Scientist: The target is austinoid biosynthesis clusters protein S from Penicillium brasilianum.

Target sequence: MSIRERLLATVSQYIAAYNEFDPSAMKTVRTPTCLSHGIAPTCKFTQSVEEHTRHMMLSRGVFRSVNASIVDDDTTVVDEVSRHVVVKVKIRCETTVGPYENEAIFIMAMDEEGALVDGIFQFLDTARFQQFQGRLDEAQESKN

Starting nanobody, numbered sequentially along the chain: EVQLVESGGGLVQAGGSLRLSCVASGIGFFMFEMAWYRQPPGNERDWVATILFINTEYADSVKGRFTVSRDNAKNTLYLQMNSLEPEDTATYYCWDYFFSIWGQGTLVTVSS

Computed backbone of the complex, before any changes:
Amino acid sequence: MSIRERLLATVSQYIAAYNEFDPSAMKTVRTPTCLSHGIAPTCKFTQSVEEHTRHMMLSRGVFRSVNASIVDDDTTVVDEVSRHVVVKVKIRCETTVGPYENEAIFIMAMDEEGALVDGIFQFLDTARFQQFQGRLDEAQESKN
Amino acid sequence: EVQLVESGGGLVQAGGSLRLSCVASGIGFFMFEMAWYRQPPGNERDWVATILFINTEYADSVKGRFTVSRDNAKNTLYLQMNSLEPEDTATYYCWDYFFSIWGQGTLVTVSS
């Protein structure tokens, strides 16, 4: 298996674990030192594996399911030397206030073996997320 | 840009209560996932509590004594601290995950 094929397989494994929406599954596809980043100016974060696990547990109170799929429209980039892959991802979620959809660019760095994700940088459509946040706030205000 | 300003720190006797506030300001700010951290004198910054929308999680050392809450209309995060112990003495920081920003901190001193 070429390094290119290995890197792309690792991305596929990460997306599969992402869609299981379970901290145990996510730990199997990342190094223990993996950092998860949001890099959009209005959705910017850095999370360790422990912090991301807490985030996932808390987010289950809002998100019921997550469905991410790679969009291959000639924007996929594989850099074998630095072991980075860039993919466009379409995300669909079922939530407490109905469906939520977004798209993101994932920039993923792999470990020396190319087998585990050691860093991920996410840039999503923050306008769609802000609109979704508004739906959550309105639903909460109605109950109070 | 976006700024976080903590307030409400001070000197309090053991067993007492204190409420910290973190007021957020700036164009485009909205509250979704925020946290409280604290840094005891001479020690590293420790996680205290996180709120994601209305869901909360606490460090074991403060569970049952501290309550995090939010007021979206005022862009304000709160930390209610009850049954304070000298070990709670620290500078308390507000953190916003979406903007990756810290406040300047507010000092809480719990005397025996």
């Amino acid at each position: 298996m070429s390094i290119r094929e290995r890197l792309l397989a690792t991305v596929s494994q990460y997306i599969a674990a992402y869609n299981e929406f379970d901290p145990s599954a996510m730990k199997t596809v990342r190094t223990p030192t993996c950092l998860s980043h949001g890099i959009a100016p209005t959705c910017k974060f850095t999370q360790s594996v422990e912090e991301h696990t807490r985030h996932m547990m808390l987010s289950r109170g809002v998100f019921r399911s997550v469905n991410a799929s790679i969009v291959d429209d000639d924007t996929t980039v594989v850099d074998e030397v630095s072991r980075h892959v860039v993919v466009k991802v379409k995300i669909r979620c079922e939530t407490t206030v109905g469906p939520y959809e977004n798209e993101a660019i994932f920039i993923m760095a792999m470990d020396e073996e190319g087998a585990l994700v050691d860093g991920i940088f996410q840039f999503l459509d923050t306008a769609r997320f802000q609109q979704f946040q508004g739906r959550l706030d309105e639903a909460q205000e109605s109950k109070n | 840009e976006v700024q976080l300003v903590e307030s409400g720190g001070g000197l309090v006797q053991a067993g007492g209560s204190l409420r910290l506030s973190c007021v957020a300001s700036g164009i485009g700010f909205f509250m979704f996932e925020m946290a409280w951290y604290r840094q005891p004198p001479g020690n590293e910054r420790d996680w205290v509590a996180t709120i994601l929308f209305i869901n909360t999680e606490y460090a074991d050392s403060v569970k049952g004594r501290f309550t995090v809450s939010r007021d979206n209309a005022k862009n304000t995060l709160y930390l209610q601290m009850n049954s304070l112990e000298p070990e709670d003495t620290a500078t308390y920081y507000c953190w916003d995950y979406f903007f990756s920003i810290w406040g300047q901190g507010t000092l809480v001193t719990v005397s025996s």

All structures and effects on binding here are computational predictions, not measurements.

What happens in the first trial, when the binder takes Asn55 to Asp in CDR2 and Tyr97 to Pro in CDR3?

Colleague: Predicted binding is far weaker. Asn55 rests against the target's Gly61, while Tyr97 only grazes the target's Lys44, Phe45, Gln47 and Arg54. The variant cannot be placed reliably, so its contacts are unknown. Proline may distort CDR3, but the added negative charge could also matter.

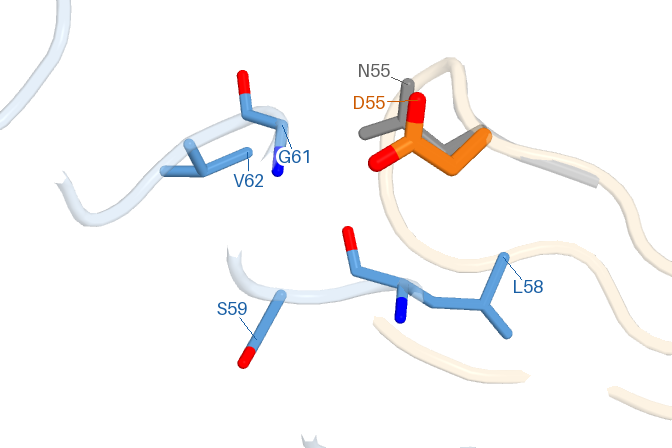
Asn55 to Asp, overlaid on the earlier pose, with the old side chain gray, the new one orange and target residues Leu58, Ser59, Gly61 and Val62 blue. Dashes in these pictures mark polar contacts in a single prediction; the text follows the consensus of the predictions, so the two can differ.

Scientist: What about Phe98 to Ser in CDR3?

Colleague: That is expected to reduce affinity. Phe98 lays its ring against the target's Cys43 and Phe129 and shares a backbone hydrogen bond with target Lys44. The serine variant has no dependable binding geometry. Serine could make the same backbone bond, so the missing ring is the likely problem.

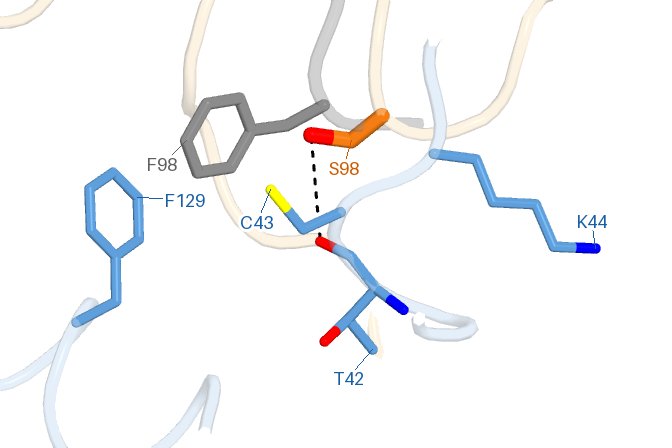
Phe98 to Ser, beside target Thr42, Cys43, Lys44 and Phe129.

Scientist: And Phe32 to Ala in CDR1, with Ser100 to Val in CDR3?

Colleague: The modelled interface deteriorates sharply. Phe32 sits against target Phe129 and Gln133, and Ser100 hydrogen-bonds to the backbone of target Lys44. The substitutions remove an aromatic ring and a hydroxyl, and either loss could explain why the variant's placement becomes uncertain.

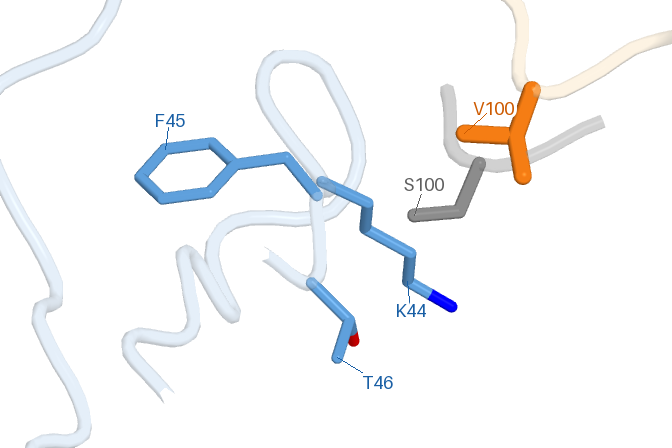
Ser100 to Val, near target Lys44, Phe45 and Thr46.

Scientist: How does Glu33 to Arg in CDR1 fare alongside Phe99 to Val in CDR3?

Colleague: The pair is predicted to diminish binding greatly. Glu33 lies against target His55 and hydrogen-bonds to it, while Phe99 contacts target Thr42. No credible complex emerges afterwards. Arginine reverses the charge and valine offers less surface, but their effects cannot be separated.

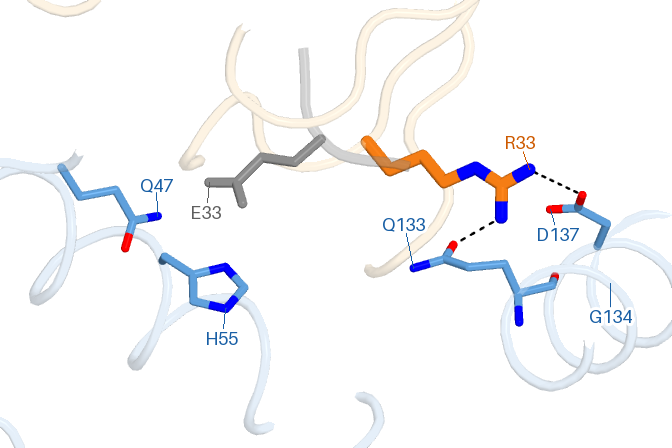
Glu33 to Arg, with target Gln47, His55, Gln133 and Asp137.

Scientist: What does Leu52 to Thr in CDR2 do on its own?

Colleague: That variant is expected to be a much weaker binder, so the starting design remains the current lead. Leu52 nestles against Leu58 and Ser59 on a target helix. Threonine is shorter and more polar and probably fills that space poorly, though its position is too uncertain to check.

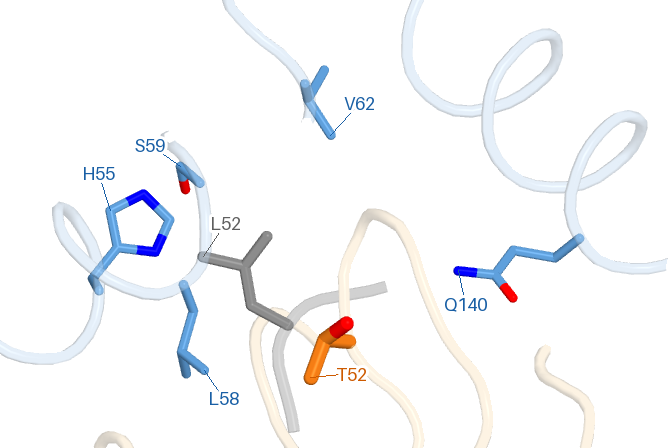
Leu52 to Thr, facing target His55, Leu58, Ser59 and Val62.

Scientist: Next is Glu57 to Asp in CDR2, with Tyr97 to Phe in CDR3. What happens?

Colleague: The modelled interface improves, and this becomes the current lead. The shorter Asp57 keeps its contact with target Leu58 but gives up target Arg54. Phe97 settles against target Phe45 and His55, whereas tyrosine made only glancing contacts. Dropping the hydroxyl may let the ring sit closer, although either substitution could supply the gain.

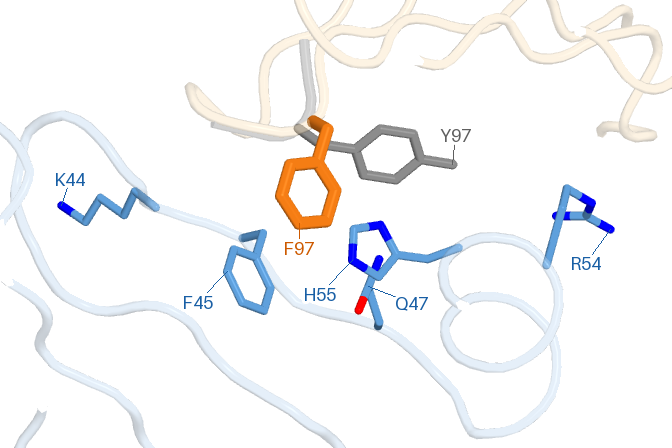
Tyr97 to Phe, among target Lys44, Phe45, Gln47, Arg54 and His55.

Scientist: From there, what about Gly28 to Asp in CDR1 and Phe98 to His?

Colleague: Predicted binding is weaker. Gly28 brushes target Gln130, while Asp28 finds no lasting partner. His98 keeps target Cys43 and the Lys44 backbone bond, and adds a hydrogen bond to the target's Thr42 backbone, but loses target Phe129. The binder's Phe32, Phe53 and Asp57 also lose target Leu136, Gln140 and Leu58, respectively. Like the serine trial, this suggests a preference for phenylalanine, though Asp28 may contribute.

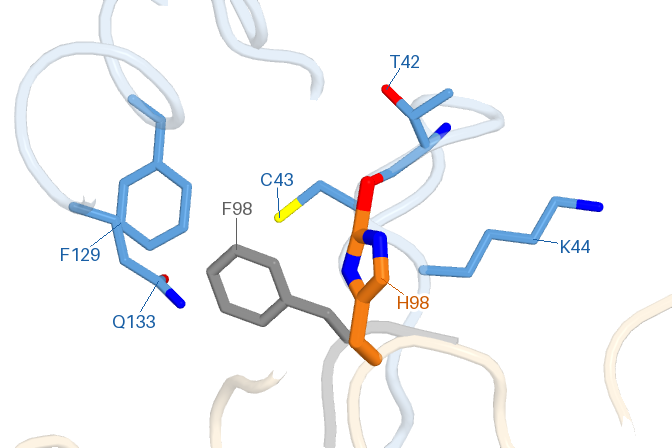
Phe98 to His, with target Thr42, Cys43, Lys44 and Phe129.

Scientist: And Glu33 to Lys, together with Phe53 to Ser in CDR2?

Colleague: They are expected to reduce affinity substantially, and the binder's position is unresolved. Lysine cannot accept a hydrogen bond from target His55 as glutamate can. Serine removes the ring that lies across target Val62, Leu136 and Gln140. Both are plausible causes.

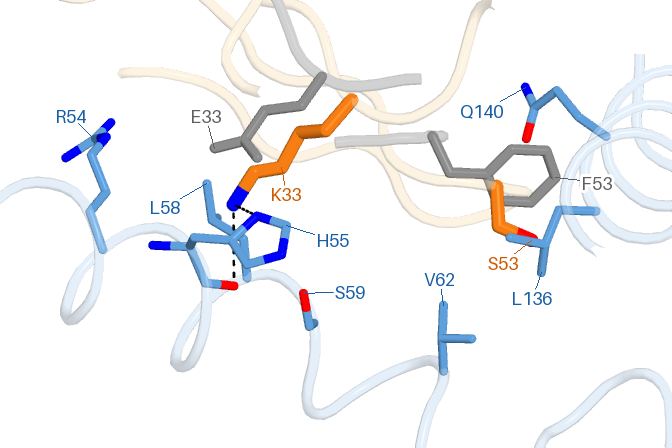
Phe53 to Ser and Glu33 to Lys, near target His55, Val62, Leu136 and Gln140.

Scientist: What comes of Thr56 to Ser in CDR2?

Colleague: The modelled interface deteriorates. Both residues merely skim target Leu58, so local contacts do not explain it. Elsewhere, binder Thr50 gains target Arg54, and binder Asn55 gains packing and a hydrogen bond with target Leu58. However, the binder's Phe32, Phe53 and Asp57 lose the same contacts as in the His98 trial. Threonine's branched side chain may help hold the loop's shape.

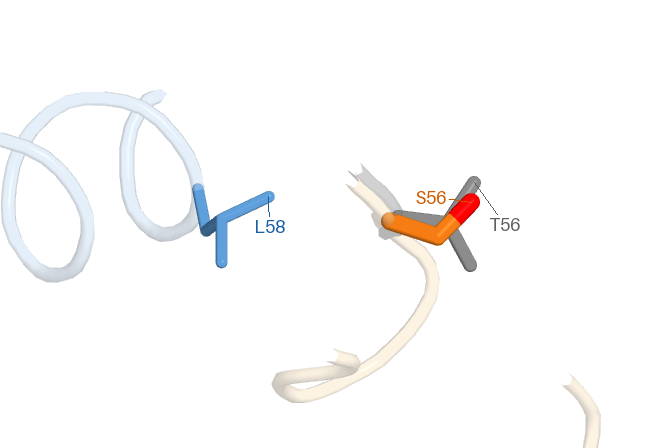
Thr56 to Ser, beside target Leu58.

Scientist: How about Phe32 to Glu with Glu33 to Gly?

Colleague: Predicted binding is much weaker, with no trustworthy arrangement of the complex. A charge replaces the ring that meets target Phe129, Gln133 and Leu136, and glycine has no side chain to offer target His55. Moving the acid one position along apparently cannot compensate.

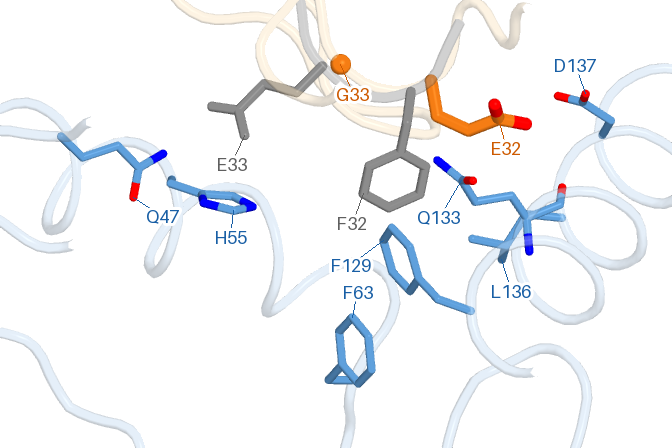
Phe32 to Glu and Glu33 to Gly, with target His55, Phe129, Gln133 and Leu136.

Scientist: What does Thr50 to Gln in CDR2 do?

Colleague: It is predicted to boost binding and joins Asp57 and Phe97 in the current lead. Threonine contacts target Leu58, while glutamine spans both Arg54 and Leu58, a turn apart on the target helix. Its greater reach probably helps.

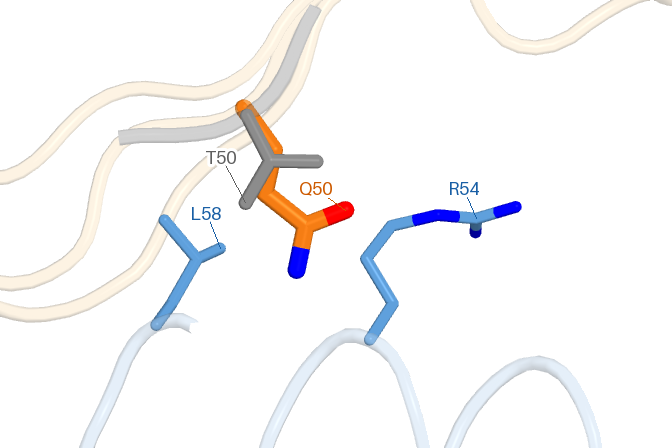
Thr50 to Gln, alongside target Arg54 and Leu58.

Scientist: And Met31 to Thr in CDR1, combined with Gln50 to Thr?

Colleague: This is expected to be a weaker binder, so neither is kept. Thr50 loses target Arg54, and position 31 trades a backbone hydrogen bond to target Gln133 for a faint touch. Binder Arg70 also loses its salt bridge to target Asp137, and binder Glu33 and Phe97 lose packing against target His55 and Gln47, respectively. The previous trial points to position 50, without ruling out Thr31.

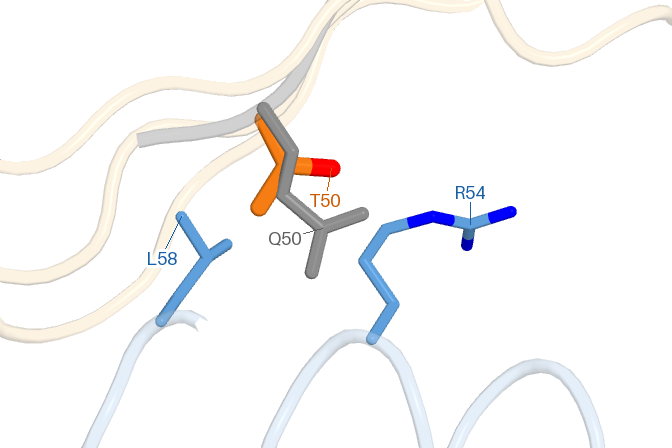
Gln50 to Thr, next to target Arg54 and Leu58.

Scientist: What if Met31 to Thr comes with Phe30 to Ser, also in CDR1?

Colleague: That pair is expected to enhance affinity, and both enter the current lead. Phe30 leans on target Phe129, Gln130 and Gln133, whereas Ser30 hydrogen-bonds to that same Gln133. Thr31 loses methionine's backbone bond and has no persistent target contact. A small polar residue may suit position 30, but neither substitution is tested alone.

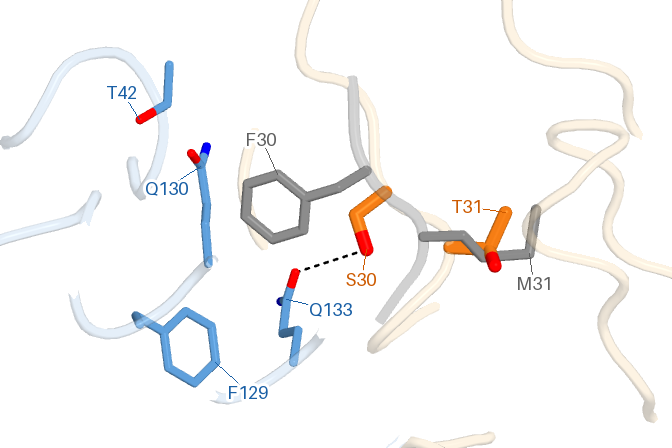
Phe30 to Ser and Met31 to Thr, near target Thr42, Phe129, Gln130 and Gln133.

Scientist: What about Glu33 to Phe by itself?

Colleague: It is predicted to diminish binding severely, leaving the binder without a reliable placement. The ring adds bulk and cannot reproduce glutamate's hydrogen bond to target His55. This isolates position 33 and suggests that losing glutamate also hurts the arginine, lysine and glycine variants.

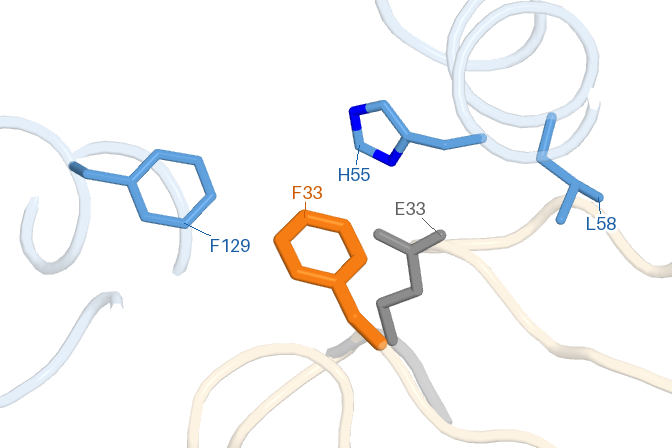
Glu33 to Phe, overlaid on the earlier pose, with target His55, Leu58 and Phe129.

Scientist: And Gln50 to Thr alone, on the current lead?

Colleague: The modelled interface deteriorates greatly, so glutamine stays. Threonine retains target Leu58 but loses target Arg54, and binder Asn55 slips off target Gly61. This supports the inference that a longer side chain helps seat CDR2 along the helix.

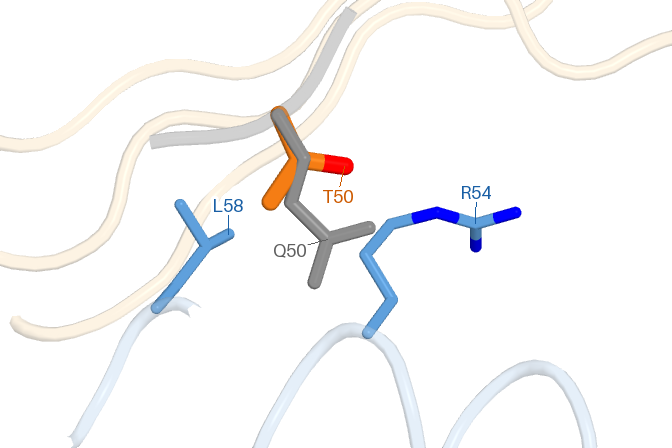
Gln50 to Thr, with target Arg54 and Leu58.

Scientist: Which design is best overall?

Colleague: The one carrying Phe30 to Ser, Met31 to Thr, Thr50 to Gln, Glu57 to Asp and Tyr97 to Phe. Its predicted binding is far stronger than the starting design's, with moderate confidence in the modelled interface.

Its sequence: EVQLVESGGGLVQAGGSLRLSCVASGIGFSTFEMAWYRQPPGNERDWVAQILFINTDYADSVKGRFTVSRDNAKNTLYLQMNSLEPEDTATYYCWDFFFSIWGQGTLVTVSS

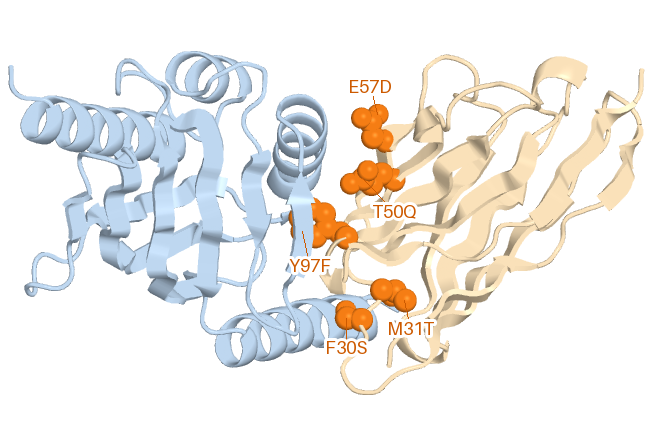
The final complex, with the target pale blue, the binder pale orange and side chains that differ from the start as orange spheres.

Scientist: So what does this target want from a binder?

Colleague: Along the target helix bearing Arg54, His55 and Leu58, the predictions favor a binder with Glu33 for hydrogen bonding, Gln50 for reach and Leu52 for hydrophobic packing. They also favor Phe98 against target Cys43 and Phe129, and threonine over serine at binder position 56. Single substitutions support each of these.

With less direct support, they favor aromatic rings at binder positions 32 and 53 around target Leu136, and at 97 against target Phe45 and His55. The preferred model also has binder Ser30 bonding to target Gln133, binder Asp57 against target Leu58, and CDR3 residues 98 to 100 hydrogen-bonding to the target backbone at Lys44, with Ser100 also reaching target Thr46.

The predictions argue against replacing the binder's Glu33 or shortening its Gln50, Leu52 or Phe98. Proline at 97 and ring removal at 32, 53 or 99 also look unfavorable, though only paired substitutions test them.